Mutating a minibinder against a pyridoxamine 5'-phosphate oxidase domain protein

The starting design is a 65-residue helical minibinder. Its target is an Actinomycetes protein with a putative pyridoxamine 5'-phosphate oxidase domain. Every structure and every effect on binding here is a computed prediction, not a measurement.

Target: MALTENDRAELLAEPLSAVLSVAAGESRGPLSVPLWFLHDTASGDLLMTTEEASRKVALLRASRRATVLVQRSAPTMRYAAAEGAVSFSPTDRDLLYRIVDRYLPAEHRDHYVARSPVDTFVTVRLTPQRWIGGDLGPAASLPPVEG

Starting binder: DDEDVNDNDPYVRPNKAFMKDIMKDYFKEQGDDAMAAKVESMSYAQLKRLARSNPGLVGMFSFVF

Computed backbone of the complex, before any changes:
Amino acid sequence: MALTENDRAELLAEPLSAVLSVAAGESRGPLSVPLWFLHDTASGDLLMTTEEASRKVALLRASRRATVLVQRSAPTMRYAAAEGAVSFSPTDRDLLYRIVDRYLPAEHRDHYVARSPVDTFVTVRLTPQRWIGGDLGPAASLPPVEG
Amino acid sequence: DDEDVNDNDPYVRPNKAFMKDIMKDYFKEQGDDAMAAKVESMSYAQLKRLARSNPGLVGMFSFVF
């Protein structure tokens, strides 16, 4: 059972780092890396920009599936993870700006986006097919941890 | 892995230069002129390790991890 769609959308609107996980072969655990993301509320998809020549992209192209986890600890402990199909598109500077604006203040964002070598990037779009998630409430409502 | 990356690869060179540009400004703003200067001579692997170990840099450069 997942979060309500509203609670999930609220979490995804926060500028939280995501963890992307992708299969890395039968003899290895998945590759897991942090990324910045944008939840496209019109489509429901998750958008991430990353270096085309990276190992994560090679694995994503081979697998065509991934999991993305987003989590926070305040004001309540909440998480959501999407599993789904991935697709690829060129990265334009407008999309990069939409992602970076969530995470960087204006005085740093404009320089970062203007200088980014977007021709070396690819946009990874995850189309969620399954969601898991939960909200565990405020940390103050948990029993004390005993040593 | 990072150790095998050719710094002259056409896809690596622009991202290496970008990281140097942003990291130099970052360390200058932090008042760390020594690190800002040191960044100029770092390899791509060294820049990635520096970004991974710095909370102020890890998010903006995780796209190369």

The binder's first helix lies along the target stretch from H108 to T120. Its fourth helix and tail meet target P34, W36, T50, E51, K56, Y112 and F121, while its third helix reaches target E51. All mutations are in the binder, and each variant is built from the incumbent, the best design so far.

1. Q: In the first helix, Y11 rests against target A53 and T120; in the fourth, V64 leans on target E51. Is predicted binding lower or higher after Y11->R + V64->A? A: Higher, and this variant becomes the incumbent. R11 keeps only A53, and A64 just grazes target E51 and K56. Binder V12 now reaches target E51, and binder I22 reaches target H111. A smaller residue at 64 may let the helix settle, but neither mutation can be credited alone.

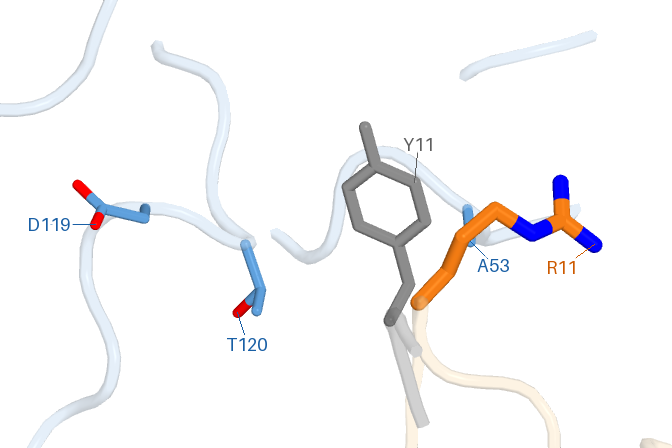
Y11->R near target A53, D119 and T120, with the old side chain gray, the new one orange and target residues blue. Dashes in these pictures mark polar contacts in a single prediction; a bond that most other predictions lack is treated as absent in the text.

2. Q: First-helix D21 forms a salt bridge with target R115, third-helix Y44 hydrogen-bonds to target E51, and tail residue F65 lies on target P34. How does D21->N + Y44->F + F65->L stack up against the incumbent on predicted binding? A: Far behind it. N21 still touches R115 but has no charge to pair with it, F44 lacks the hydroxyl for E51, and L65 only brushes target V33, P34 and K56. Binder S62 also loses its hydrogen bond to the P34 backbone. Any of these losses could matter.

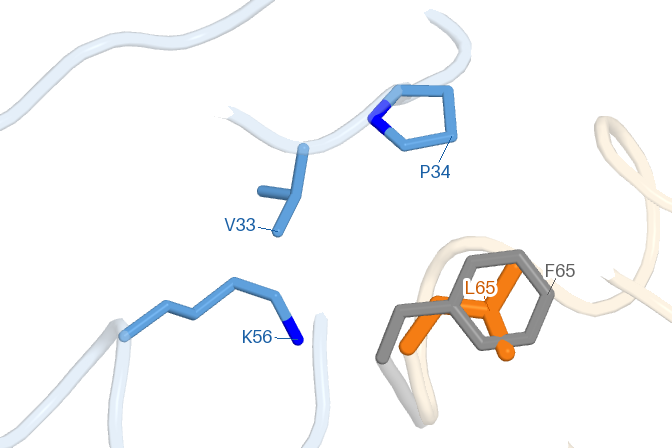
F65->L beside target V33, P34 and K56.

3. Q: Fourth-helix S62 hydrogen-bonds to the backbone of target P34 and nestles against P34 and L35. Is the S62->T variant predicted to retain less affinity than the incumbent? A: Yes, much less. T62 gives up those contacts and touches target W36 instead, while binder E29 loses its bond to target H108. Threonine still has a hydroxyl, so the likely problem is an extra methyl group in a tight space.

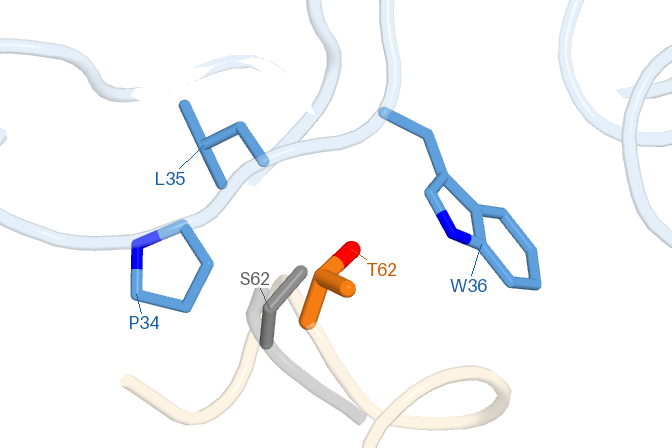
S62->T beside target P34, L35 and W36.

4. Q: Fourth-helix F63 sits against target T50 and F121, and its backbone hydrogen-bonds to target T50, E51 and K56. Would the F63->P variant be expected to bind weaker than the incumbent, or stronger? A: Much weaker, most likely. P63 keeps the same partners, so its own contacts do not explain the drop, although the first helix loses its hold on target H111. Proline plausibly fills less space than an aromatic ring and constrains the backbone.

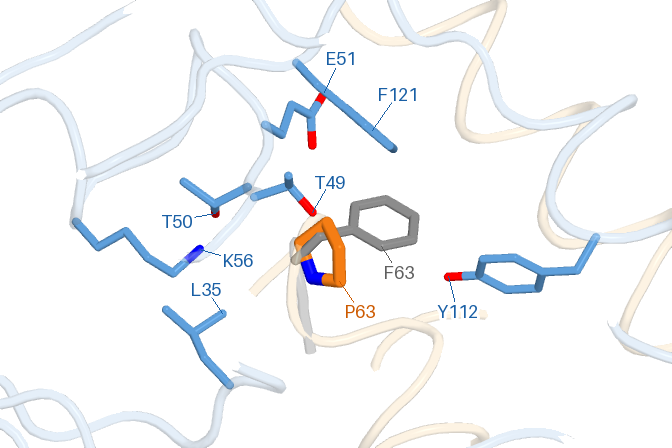
F63->P among target L35, T49, T50, E51, K56, Y112 and F121.

5. Q: D2, in the opening loop, forms salt bridges with target R28 and R55. First-helix P14 touches target P117 and T120, and F63 again sits against target T50 and F121. Does D2->A + P14->A + F63->W lose or gain predicted affinity? A: It gains, and becomes the incumbent. A2 makes no lasting contact, and A14 keeps only P117. W63 preserves the backbone bonds, adds contact with target E51 and hydrogen-bonds to target Y112. Its larger ring, which carries an NH donor, is an attractive explanation, but the alanines may contribute too.

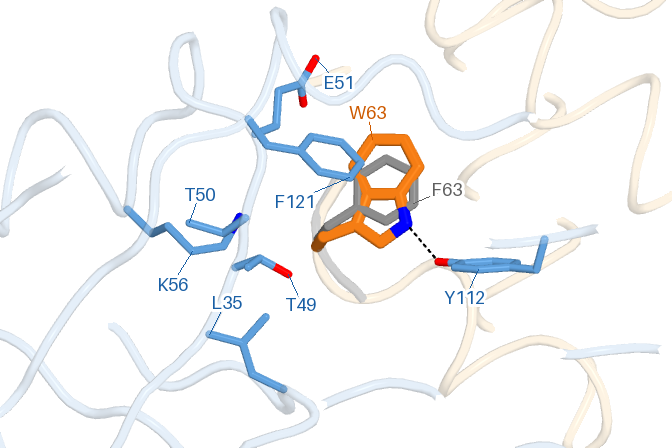
F63->W among target L35, T49, T50, E51, K56, Y112 and F121.

6. Q: D9, in the loop before the first helix, has no stable contact with the target. Is predicted binding lower or higher after D9->L? A: Neither; essentially the same, so the incumbent stays. L9 also stays clear of the target, and a few contacts shift along the first helix. Exchanging a charge for a hydrophobic group seems to matter little here.

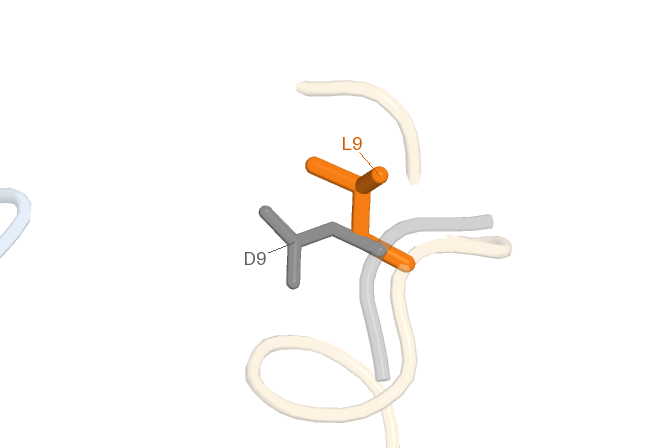
D9->L, with no target residue near enough to be drawn.

7. Q: Loop residue V5 makes no lasting target contact, while W63 lies against target T50, E51 and F121 and bonds to target Y112. How does V5->E + W63->P compare with the incumbent on predicted binding? A: It falls far behind. E5 remains away from the interface. P63 keeps the backbone bonds and touches T50, but loses F121 and the Y112 bond. That makes proline the likelier cause, though this pair cannot establish it.

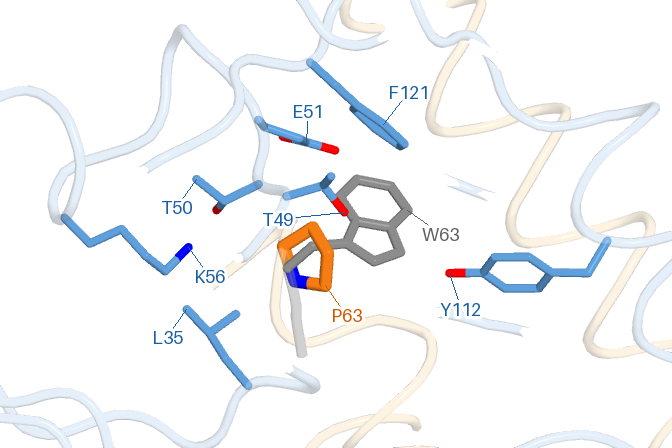
W63->P among target L35, T49, T50, E51, K56, Y112 and F121.

8. Q: Starting again from W63, with its ring against target T50, E51 and F121, is W63->P alone predicted to leave less affinity than the incumbent has? A: Yes, far less. P63 holds only a backbone bond to target K56, so proline is enough for the drop without the mutation at 5. Its modelled contacts vary between variants, but its poor showing is consistent, suggesting that this site needs a large ring, a less constrained backbone, or both.

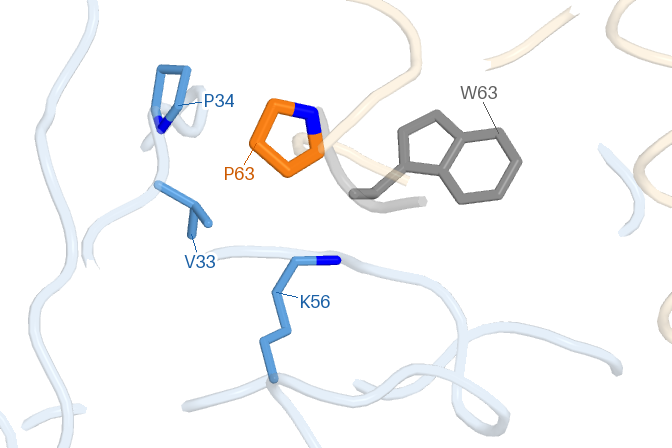
W63->P near target V33, P34 and K56, with the old binder laid onto the new pose.

9. Q: First-helix N15 hydrogen-bonds to target E51 and T120. Would the N15->L variant be expected to bind weaker or stronger than the incumbent? A: Stronger, most likely, and it becomes the incumbent. L15 gives up the hydrogen bonds but fits against E51 and T120 and reaches target F121, which binder W63 also touches. Hydrophobic packing seems worth more here than polar bonds, which must compete with water.

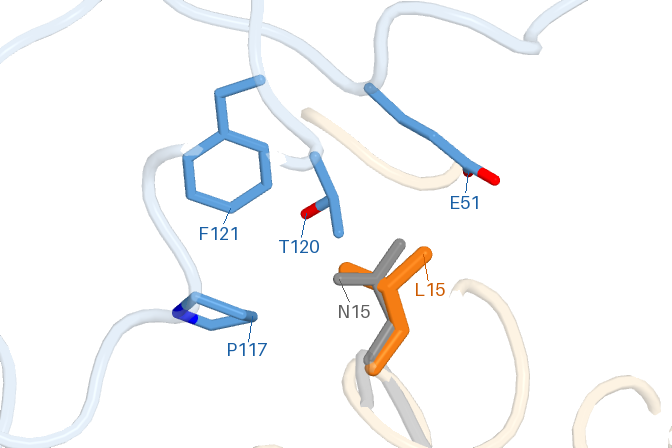
N15->L beside target E51, P117, T120 and F121.

10. Q: In the first helix, R11 touches target T120, and F18 lies against target Y112, R115, S116 and P117. In the tail, F65 rests on target P34. Does R11->S + F18->Y + F65->Y lose or gain predicted affinity? A: It loses a great deal. All keep their partners, and Y18 even adds a hydrogen bond to the Y112 backbone. However, binder S62 loses its bond to P34, and binder Y44 and W63 lose packing against target E51. The added hydroxyls may disturb the fit, but no single cause is isolated.

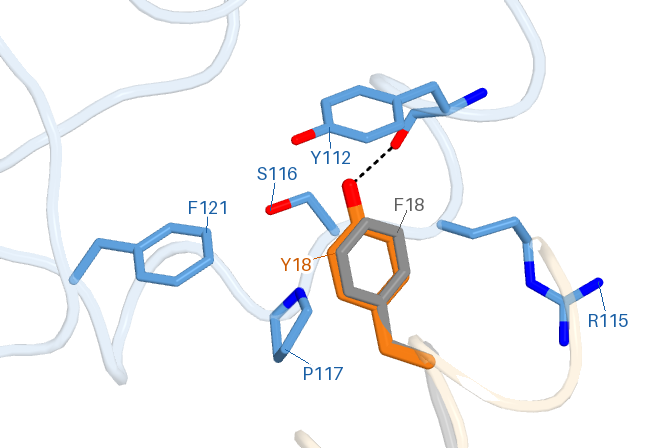
F18->Y beside target Y112, R115, S116, P117 and F121.

11. Q: In the fourth helix, M60 lies against target W36 and Y112, its backbone bonding to the latter, while A64 grazes target E51 and K56. Is predicted binding lower or higher after M60->R + A64->F? A: Much lower. No reliable bound arrangement emerges, so the new contacts are unknown. A charge between aromatic residues could be costly, as could extra bulk at 64.

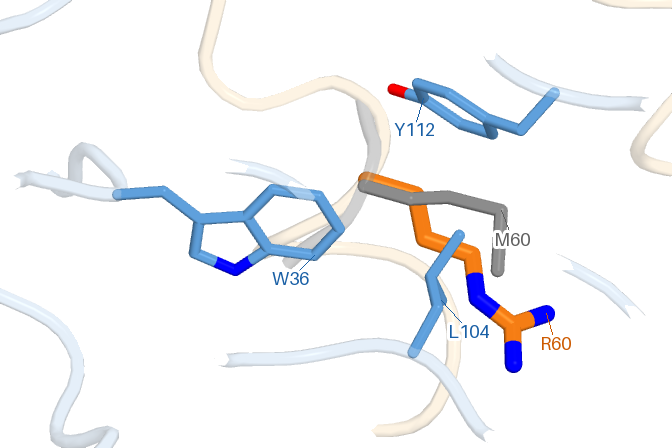
M60->R near target W36, L104 and Y112.

12. Q: D1, at the start of the chain, has no lasting target contact. L15 touches target E51, T120 and F121, and F18 lies against the target patch from Y112 to P117. Where does D1->Y + L15->Q + F18->Y stand against the incumbent on predicted binding? A: Far behind it. Y1 stays off the target, Q15 hydrogen-bonds to T120 but loses F121, and Y18 again bonds to the Y112 backbone. This fits a preference for nonpolar side chains at 15 and 18, without separating their effects.

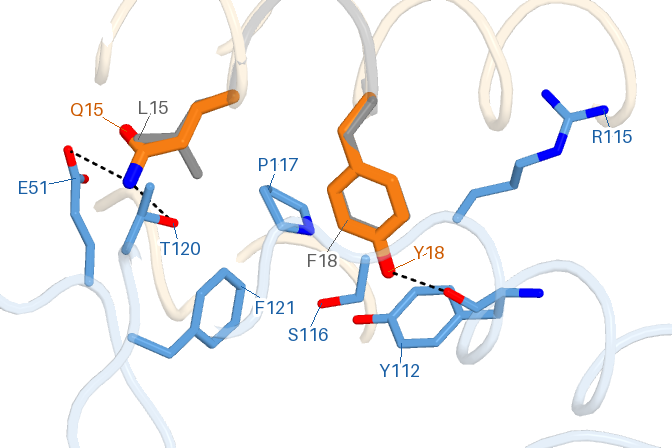
F18->Y + L15->Q beside target E51, Y112, R115, S116, P117, T120 and F121.

13. Q: Loop residue E3 has no stable target partner, Y44 hydrogen-bonds to target E51, and A64 lightly touches target E51 and K56. Is E3->K + Y44->R + A64->R predicted to retain less affinity than the incumbent? A: Yes, far less, and the binder cannot be placed with confidence. Arginines near E51 might seem complementary, but their length or the nearby positive K56 could work against them. Without dependable contacts, that remains a guess.

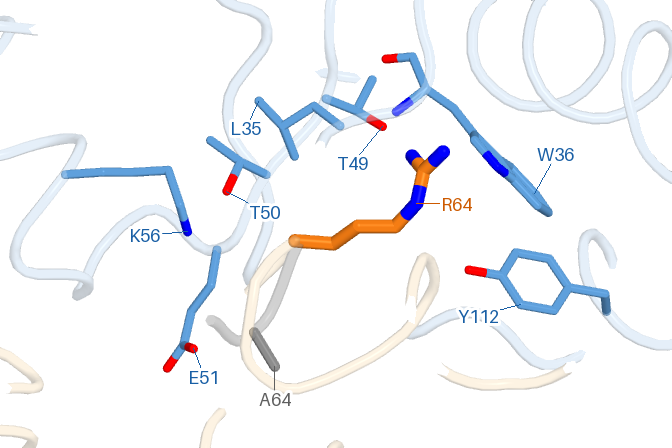
A64->R near target L35, W36, T49, T50, E51, K56 and Y112, with the variant laid onto the earlier design's pose.

14. Q: L15 fits against target E51, T120 and F121, and A64 skims target E51 and K56. Would L15->N + A64->F be expected to bind weaker or stronger than the incumbent? A: Much weaker, most likely. N15 recovers its bonds to E51 and T120 but loses F121, and F64 presses against E51. Restoring asparagine undoes the gain of variant 9. This loss is larger than that gain, which suggests that bulk at 64 also hurts.

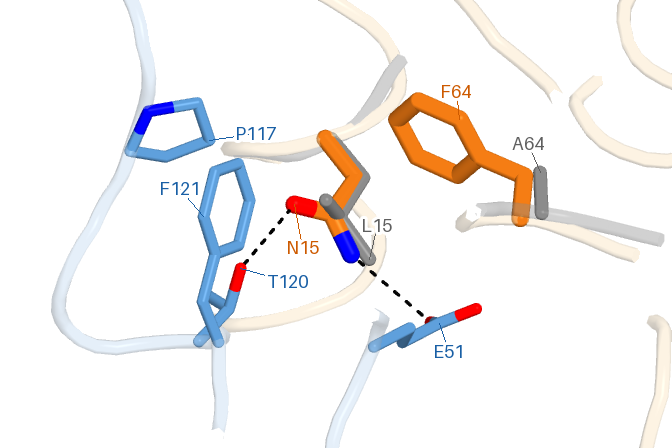
L15->N + A64->F, with target E51, P117, T120 and F121 drawn.

15. Q: First-helix I22 rests against target Y112. Does I22->M lose or gain predicted affinity? A: It loses, though less severely than the other setbacks. M22 keeps Y112 and also reaches target H111 and R115, so the contacts do not explain the decline. Flexible methionine may cost more to hold in place than compact isoleucine.

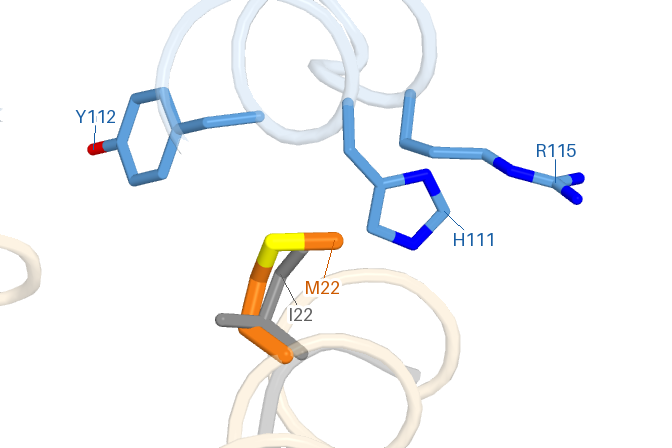
I22->M beside target H111, Y112 and R115.

16. Q: F18 lies against target Y112, R115, S116 and P117, Y44 bonds to target E51, and fourth-helix G59 just brushes target W36. Is predicted binding lower or higher after F18->Y + Y44->N + G59->I? A: Much lower, with no trustworthy placement of the binder. N44 may be too short to reach E51, I59 may crowd W36, and Y18 has accompanied large losses before. Their effects cannot be told apart.

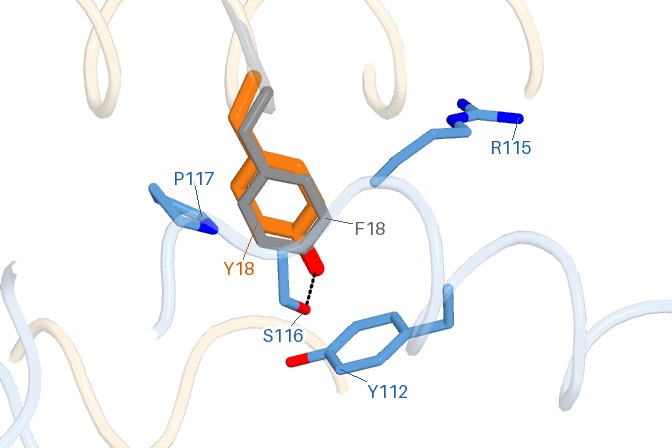
F18->Y beside target Y112, R115, S116 and P117.

The best design is variant 9, carrying D2->A + Y11->R + P14->A + N15->L + F63->W + V64->A. Its interface is modelled with confidence, and its predicted binding is far better than that of the start.

Final binder: DAEDVNDNDPRVRALKAFMKDIMKDYFKEQGDDAMAAKVESMSYAQLKRLARSNPGLVGMFSWAF

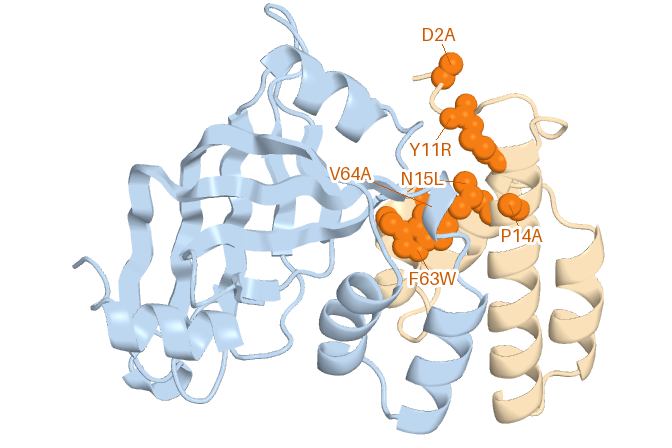
The final complex, with the target pale blue, the binder pale orange and side chains that differ from the start as orange spheres.

For this target, the predictions favor a large aromatic residue at binder position 63, against target T50, E51 and F121, with tryptophan also bonding to target Y112. They favor leucine at 15 reaching the same F121, a small serine at 62 bonding to the target P34 backbone, and isoleucine at 22 against Y112. On their own, proline at 63, threonine at 62 and methionine at 22 each lower predicted binding.

Combined mutations give less certain support for keeping binder F18 against the target's Y112 to P117 patch, D21 paired with target R115, Y44 bonded to target E51, M60 against target W36 and Y112, and F65 on target P34. They also argue against tyrosine at 18 and bulk at 64. Overall, the predictions favor well-fitted hydrophobic side chains among a few specific polar bonds, and extra contacts alone do not reliably help.